Reading side-chain swaps in a nanobody against an Arthrobacter NUDIX protein

The target is a NUDIX domain-containing protein from Arthrobacter, possibly just one domain of it. The site spans several strands, neighbouring helices and loops, mixing small hydrophobic side chains with charged ones.

Target: MAASGLARFYGSVFRRRVDAAALVRDSVGAVLAVRSGDGPWALPGAVVKAGEDPRTAAARALLPVLGDRIPAGRMLVFDCAVDSAQDAGGLAFVYDGGSVPAATSGFRAAGDTVHARFLSIDACTRLLEPAEVARLAAALTALETQSVAELVDGRLIPGAPLPARPGIPAMMPQLPEVSHLLG

Starting nanobody (VHH): QVQLVESGGGLVQAGGSLRLSCAASGSTSDIVMIGWYRQAPGKQRELVAVITSGGRTKYADSVEGRSTISSDNAKNTVYLQLSSLKPEDTAVYYCNAMLLYIRGRGGANDYWGQGTQVTVSS

Computed backbone of the complex, before any changes:
């Protein structure tokens, strides 16, 4: 019987951490972000558990922030992040988390070190780490273009780039369909 | 580091009740959710109930109406009250603490206890 041989093979294969985050917006286009203490803001996310798909992990990350009904939509971003001095690399996903009323944000009373807030896109560019900003920008573009962004270390893979206005921090949402995103 | 210690398991007759406890210690300020999971012999681990740091709760369909999850924040302890127990509730019950995850900060996203056995006799 080859059952023990199969288990040994799976134990020998290189593994990477997989995490998944959700892009949730409010009615004015602000983005739900979380942080601990005085640390950096980030999209709500979780490490994917054994036996769990990344979409489920993204939805799980929203439960403590938004409550018990947190659907996750389609994939917006896949990012293959390589190892660095500050962060072990891995595979990062961003899923569409939909839009919610801003009044549903926030949790935990005084004494809690965990914070959740809807941040404007301009605030995100200042408060999130650069790799997180890159994934956010790609996710917002993928949402508008009904596509999926494939990244390496937060950068789009070379190919047939669109003529968007890349690198304009305050003007990221110059979208072709509807130009009424606030901010 | 977070450590979780489950207690309150044991042998109980069908129709009876048990109260499971999960005591958390260590760096607990970043815990956003504590959950109870169970694993019966030959089955995959399944969610039973969760409670968020804000007090919101969610239950699996299989225990809805027969279970209550609650917290005592002063003791960093979460309780799972199970009632109207059935033989199919026989399993090892595990506590899980989910911490806020921020990519690039290291550490575990969640922690598990070692489990407590619940056996329901018919």
């Amino acid at each position: 019987m080859a059952a023990s041989g199969l288990a040994r093979f799976y134990g020998s294969v290189f593994r990477r951490r997989v995490d998944a985050a959700a892009l949730v917006r409010d009615s004015v286009g602000a983005v739900l972000a979380v942080r601990s203490g005085d640390g950096p803001w980030a999209l709500p996310g979780a490490v994917v558990k054994a036996g769990e798909d990344p979409r489920t992990a993204a939805a799980r990350a929203l439960l403590p922030v938004l409550g018990d009904r947190i659907p996750a939509g389609r994939m917006l971003v896949f990012d293959c992040a390589v190892d660095s001095a500050q962060d072990a690399g891995g595979l990062a996903f961003v899923y569409d988390g939909g839009s919610v009323p801003a009044a549903t944000s926030g949790f935990r009373a005084a004494g809690d070190t965990v914070h959740a807030r809807f941040l404007s896109i301009d605030a995100c560019t200042r408060l999130l780490e650069p790799a997180e900003v890159a994934r956010l920008a790609a996710a917002l573009t993928a949402l508008e273009t009904q596509s999926v962004a494939e990244l390496v270390d937060g950068r789009l893979i070379p190919g047939a780039p669109l003529p968007a206005r890349p690198g304009i921090p305050a003007m990221m949402p110059q979208l072709p369909e509807v130009s009424h995103l606030l901010g | 580091q977070v450590q979780l210690v489950e207690s309150g398991g044991g042998l109980v007759q069908a129709g009876g009740s048990l109260r499971l406890s999960c005591a958390a210690s260590g760096s607990t300020s970043d815990i956003v959710m504590i959950g109870w999971y169970r694993q019966a012999p030959g089955k995959q681990r399944e969610l039973v109930a969760v409670i968020t740091s804000g007090g919101r709760t969610k239950y699996a369909d299989s225990v809805e109406g027969r279970s209550t999850i609650s917290s005592d924040n002063a003791k960093n302890t979460v309780y799972l009250q199970l009632s109207s127990l059935k033989p199919e509730d026989t399993a090892v019950y595990y506590c899980n603490a989910m911490l806020l995850y921020i990519r690039g900060r290291g550490g575990a996203n969640d922690y598990w206890g070692q489990g407590t056995q619940v056996t329901v006799s018919s």

Numbering runs straight along each chain, with no antibody scheme. However believable they look, all structures and binding effects here are computed, not measured. Each mutant is compared with the parent, meaning the best design so far, and every swap is in the nanobody.

According to the prediction, S53G/Y101E binds far worse than the parent. Ser53 in CDR2 only grazes the target, but Tyr101 in CDR3 hydrogen-bonds to target Asp19 and lies against Gly45, Ala46 and Val47. Glutamate would remove that ring and bring negative charge near an aspartate. That is a plausible cause, though the mutant has no reliable pose and neither swap is tested alone.

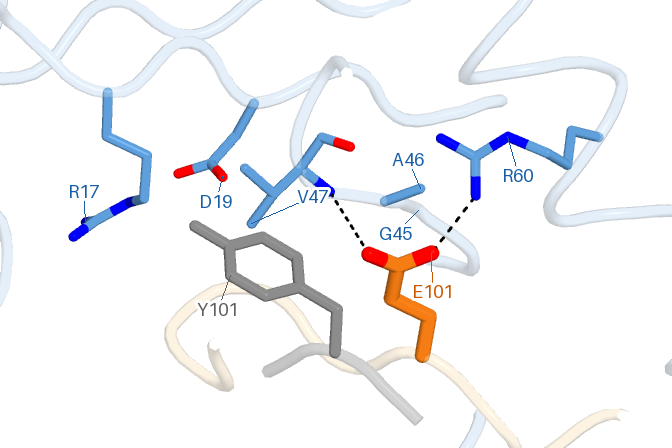
Y101E near target Asp19, Gly45, Ala46 and Val47, with the old side chain gray, the new one orange and target residues blue. The close-ups each come from a single predicted structure, whose polar contacts are dashed; the description keeps to bonds found in a majority of the models.

Think of T52P/R103S as a large predicted downgrade. In the parent, CDR2's Thr52 rests on target Leu63 and Pro64, while CDR3's Arg103 forms a salt bridge with target Asp19, despite the like charge of nearby Arg135. Serine cannot keep that bridge, and proline may distort CDR2. With no trustworthy placement for the mutant, either could be responsible.

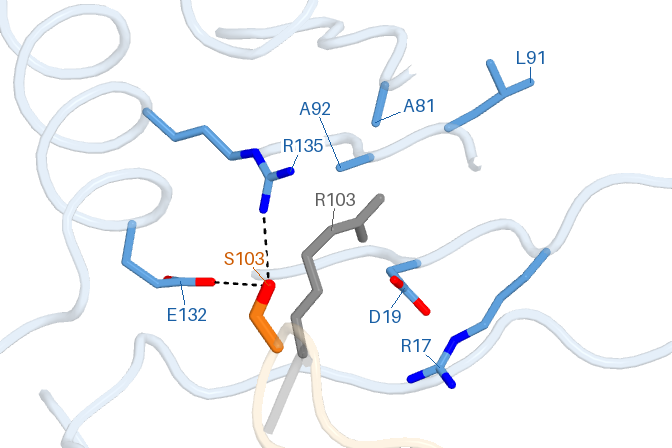
R103S near target Asp19, Ala92 and Arg135.

Following V32T/R105G, modelled binding drops sharply and the pose becomes uncertain. Val32 in CDR1 sits against target Pro64 and Val114, a greasy spot where threonine's hydroxyl would be less welcome. Arg105 in CDR3 touches target Pro40 and pairs with Glu129, which glycine cannot do.

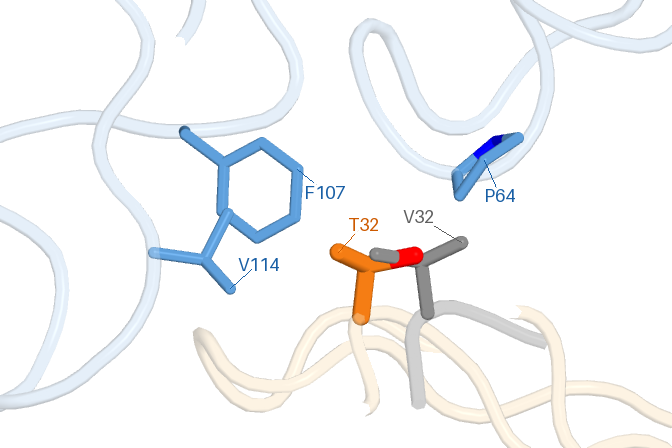
V32T near target Pro64, Phe107 and Val114.

V50I/I102T is predicted to bind worse than the parent. Val50 in CDR2 only brushes target Leu63, and Ile102 in CDR3 leans on target Ala42. Added bulk at the first or lost hydrophobic surface at the second might hurt, but there is no dependable pose to check.

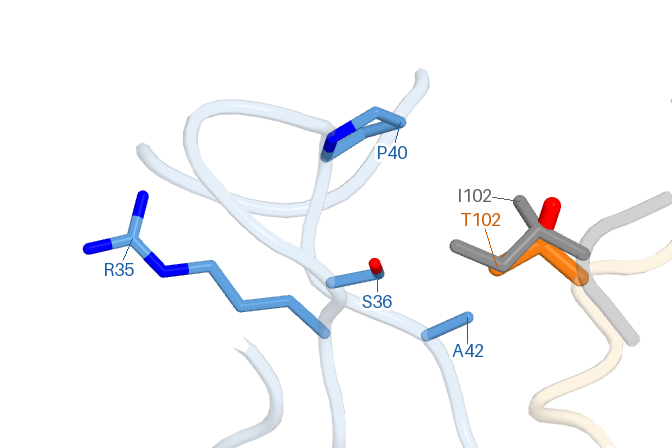
I102T near target Pro40 and Ala42.

Count R103Y/R105K as a big step down in computed binding. Tyrosine gives up Arg103's salt bridge to target Asp19, while lysine keeps the charge of Arg105 with less reach. The pose is again unreliable. Both mutants lacking Arg103 fare badly, which suggests it matters, although each carries another swap.

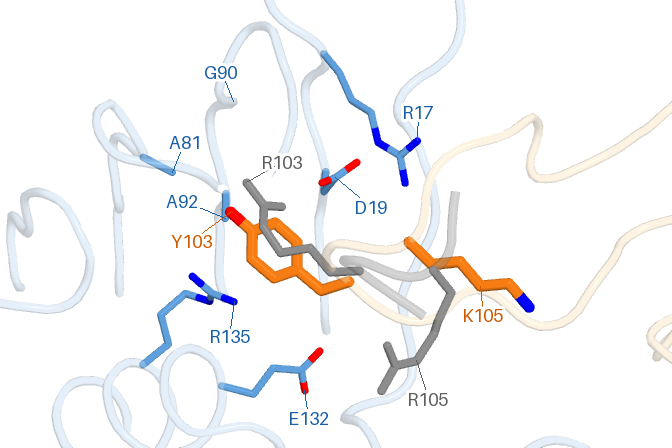
R103Y/R105K, with target Arg17, Asp19, Glu132 and Arg135 drawn.

With S29G/S53R, the complex shows improved predicted binding, and this becomes the parent. Gly29 in CDR1 keeps the hydrogen bond to target Thr113, since it comes from the backbone. Where Ser53 skimmed target Phe107 and Arg108, the longer Arg53 lies along Ala110 and Gly111. That added contact may help, but the two swaps share the credit.

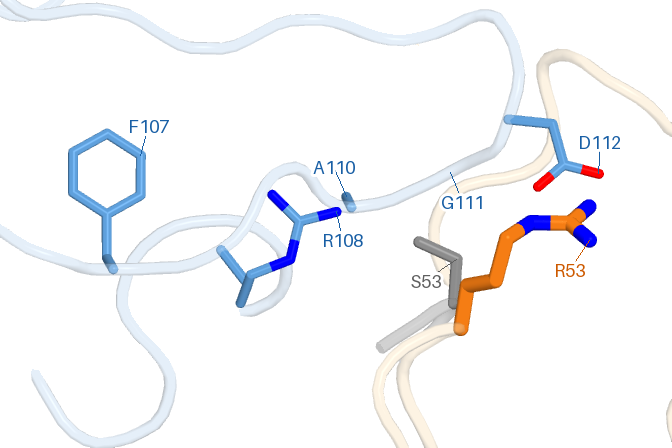
S53R near target Phe107, Arg108, Ala110 and Gly111.

The prediction has N96I binding worse than the parent. At the base of CDR3, asparagine and isoleucine both make only glancing contact with target Lys49, and the nanobody's Tyr101 even gains a hydrogen bond to target Arg17. The contacts don't explain this loss.

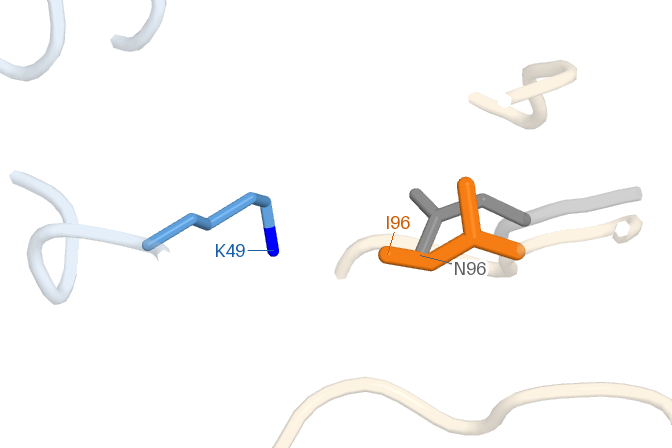
N96I beside target Lys49.

Think of R56S as a predicted upgrade, and it is carried forward. Arg56 in CDR2 hydrogen-bonds to the backbone of target Leu66 and rests on Gly67. Serine only lightly touches target Leu63, Gly67 and Asp68, while CDR1's Met33 picks up target Arg60. Perhaps the smaller residue lets the nanobody settle better, outweighing the lost bond.

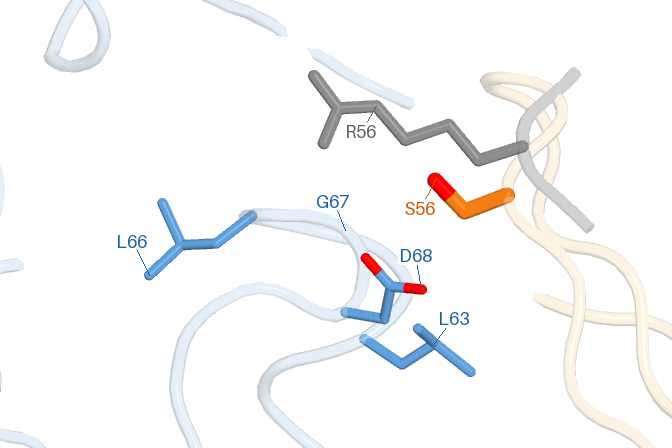
R56S near target Leu63, Leu66, Gly67 and Asp68.

After D30G, modelled binding is about the same, so the parent stays. Asp30 in CDR1 hydrogen-bonds to target Ser36 and Thr113, whereas glycine merely skims Thr113 and Val114. Other contacts reshuffle, with the nanobody's Val32 gaining target Phe107 and its Arg53 losing target Ala110. Asp30's bonds appear dispensable, or else compensated.

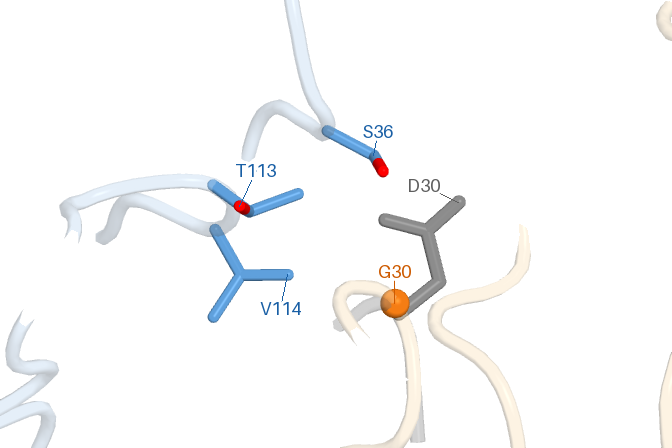
D30G near target Ser36, Thr113 and Val114.

By the prediction, K58M binds much like the parent and is not kept. Lys58 in CDR2 hardly reaches target Leu63. Methionine lies against target Arg69, and the nanobody's Asn96 and Met98 engage target Lys49, but these extra contacts bring no clear benefit.

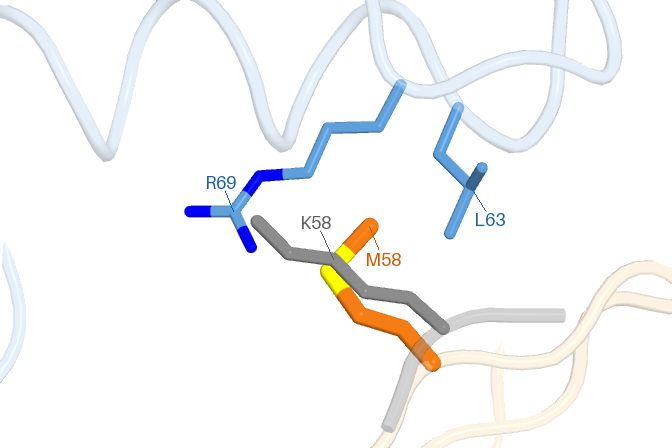
K58M near target Leu63 and Arg69.

Treat N109S as neutral for computed binding, leaving the parent in place. Asn109 in CDR3 sits against target Val47, and the shorter serine nearly loses touch with it. The nanobody's Arg53 also leaves target Ala110, so neither contact seems decisive.

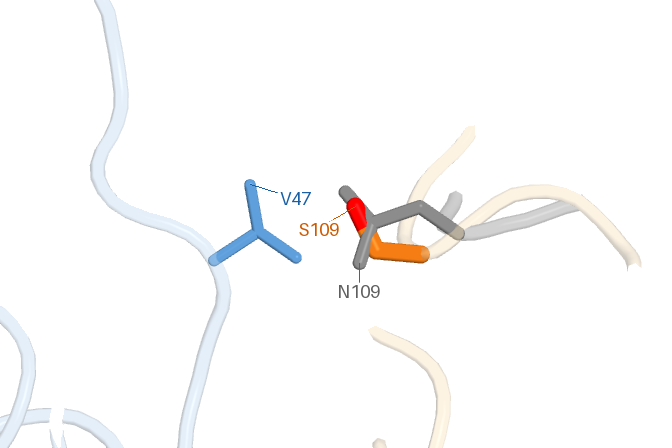
N109S beside target Val47.

Following M98E, predicted binding improves, giving a new parent. Met98 in CDR3 is by now only loosely in touch with target Ala46, Arg60 and Ala61. Glutamate forms salt bridges with target Lys49 and Arg60, and the nanobody's Met33 and Ser56 gain target Pro64 and Leu63, respectively. The likely reason is charge matching: an acid now answers basic side chains that methionine could not pair with.

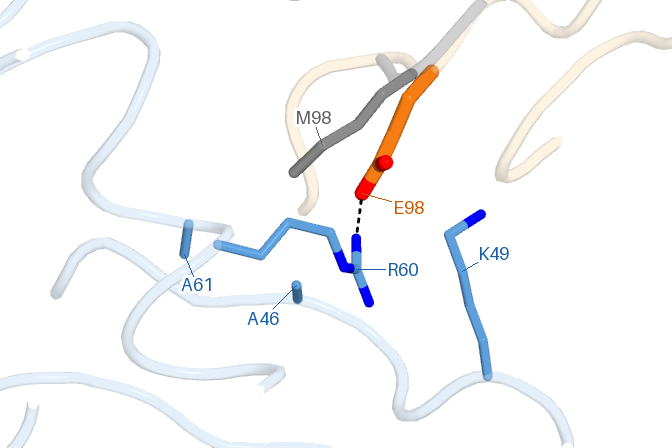
M98E near target Ala46, Lys49, Arg60 and Ala61.

G54Y/R105K is expected to bind far worse than the parent. Gly54 in CDR2 has no steady partner, whereas tyrosine presses against target Val65, Leu66, Gly67 and Phe107. Arg105, which now just grazes target Ser36, becomes a lysine that hydrogen-bonds to it. Meanwhile the nanobody's Arg53 loses target Ala110 and its Ser56 loses target Leu63. The ring may crowd CDR2, but R105K appears in an earlier poor mutant too and cannot be cleared.

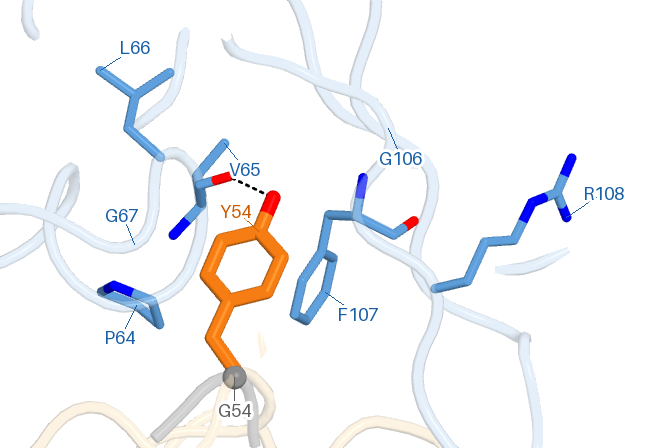
G54Y near target Val65, Leu66, Gly67 and Phe107.

Think of T52L as a major downgrade in modelled binding. Thr52 fits against target Leu63 and Pro64, but leucine keeps only Leu63, and the nanobody's Ser56 comes away from target Leu63 and Gly67. Leucine is more hydrophobic, so shape is the likelier problem. The earlier proline mutant is consistent with a position that needs a precise fit.

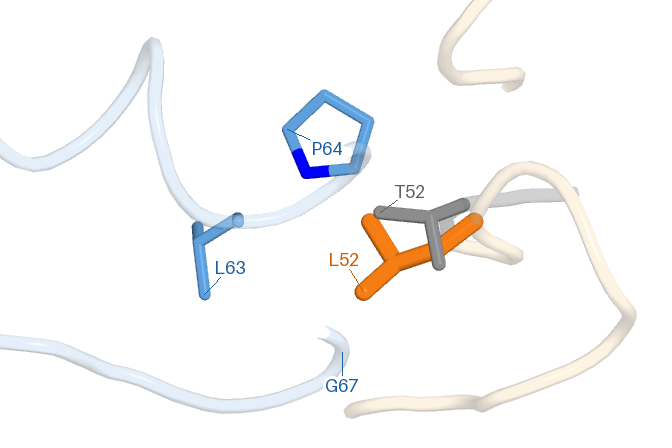
T52L near target Leu63, Pro64 and Gly67.

With L100D, the complex shows severely impaired predicted binding. Leu100 in CDR3 nestles among target Val34, Arg35, Ser36 and Val114. Aspartate trades that packing for a hydrogen bond to Ser36, and the pose shifts, costing CDR1 contacts with target Thr113, Ser36 and Pro64. A charge probably sits poorly between those valines.

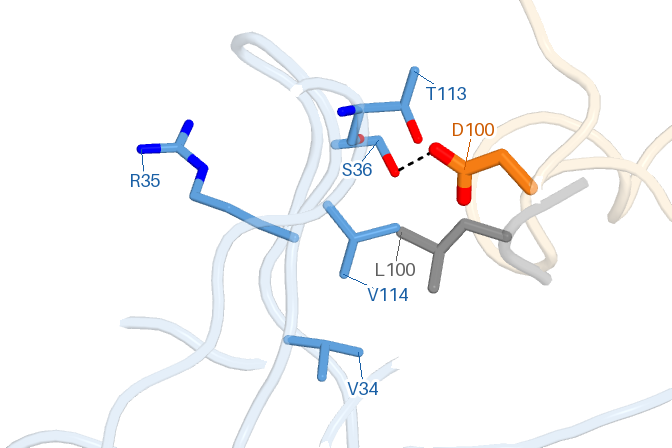
L100D among target Val34, Arg35, Ser36 and Val114.

According to the prediction, N109H binds about as well as the parent, which stays. Histidine rests on target Val47 just as asparagine does. Elsewhere, CDR1 loses some contacts, while the nanobody's Gln44 and Asn96 gain hydrogen bonds to the target's Gly51 backbone and Lys49, respectively. Taken with N109S, this suggests a tolerant position.

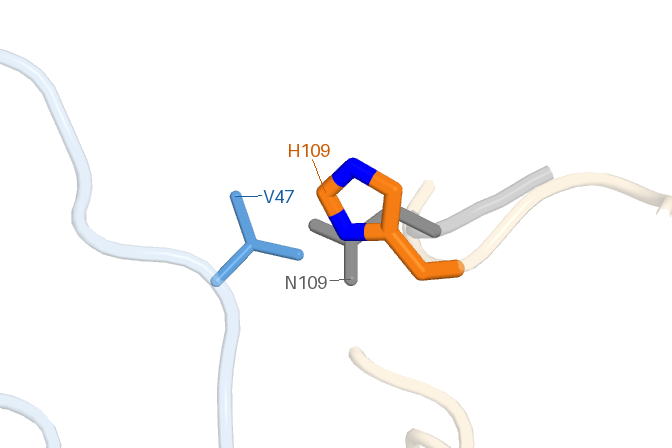
N109H beside target Val47.

Count R53Y/E98W as a large loss in computed binding. Tyr53 extends the arginine's contact with target Ala110 to Gly111 and Asp112. Trp98 lies against target Arg60 and Pro64 but gives up the salt bridges to Lys49 and Arg60, and the nanobody's Met33 loses both Arg60 and Pro64. Lost charge pairing would fit the M98E result, though tyrosine may contribute.

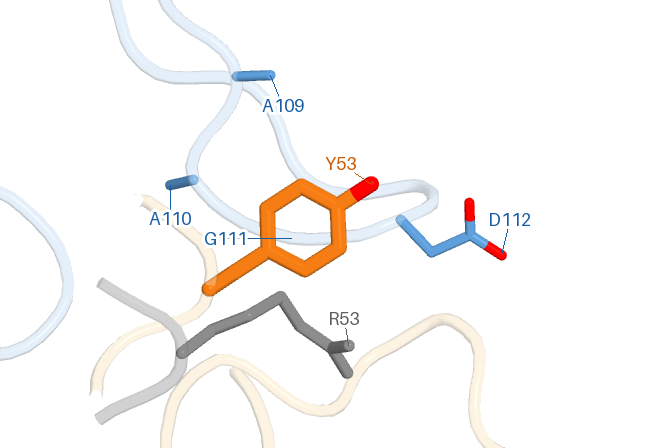
R53Y near target Ala110, Gly111 and Asp112.

The best design overall is S29G/S53R/R56S/M98E, with a confidently modelled interface and far better predicted binding than the start.

Final nanobody: QVQLVESGGGLVQAGGSLRLSCAASGSTGDIVMIGWYRQAPGKQRELVAVITRGGSTKYADSVEGRSTISSDNAKNTVYLQLSSLKPEDTAVYYCNAELLYIRGRGGANDYWGQGTQVTVSS

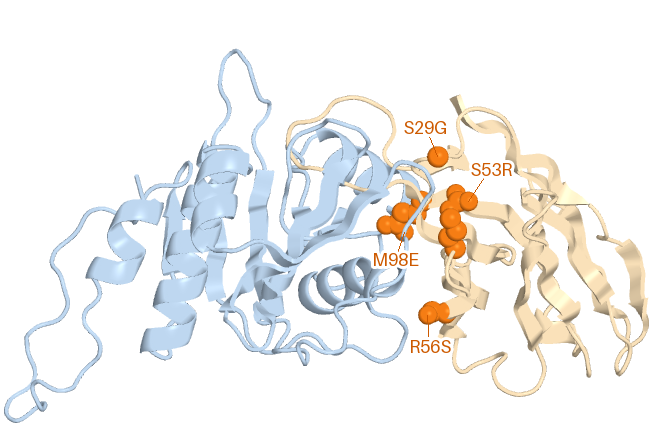
The whole final complex, with the target pale blue, the nanobody pale orange and side chains that differ from the start as orange spheres.

So what does this target want? The predictions favor a CDR3 that matches both its charges and its hydrophobic patches: an acid at nanobody position 98 facing target Lys49 and Arg60, and a hydrophobic leucine at 100 against target Val34 and Val114. The nanobody's Asp110 also pairs with target Lys49, though it is never varied. Tyr101 and Arg103, both engaging target Asp19, look worth keeping, as do Val32 and Ile102, but that evidence comes only from double mutants.

In CDR2, the predictions favor compact residues near target Leu63, Pro64 and Gly67, with threonine at 52 and serine at 56. Arg53 reaching target Ala110 is supported only together with Gly29. Nanobody positions 30, 58 and 109 tolerate the swaps tried. Avoid aspartate at 100, leucine at 52 and isoleucine at 96, and be wary of large aromatics at 53, 54 and 98, where new contacts come with worse predicted binding in the pairs tested.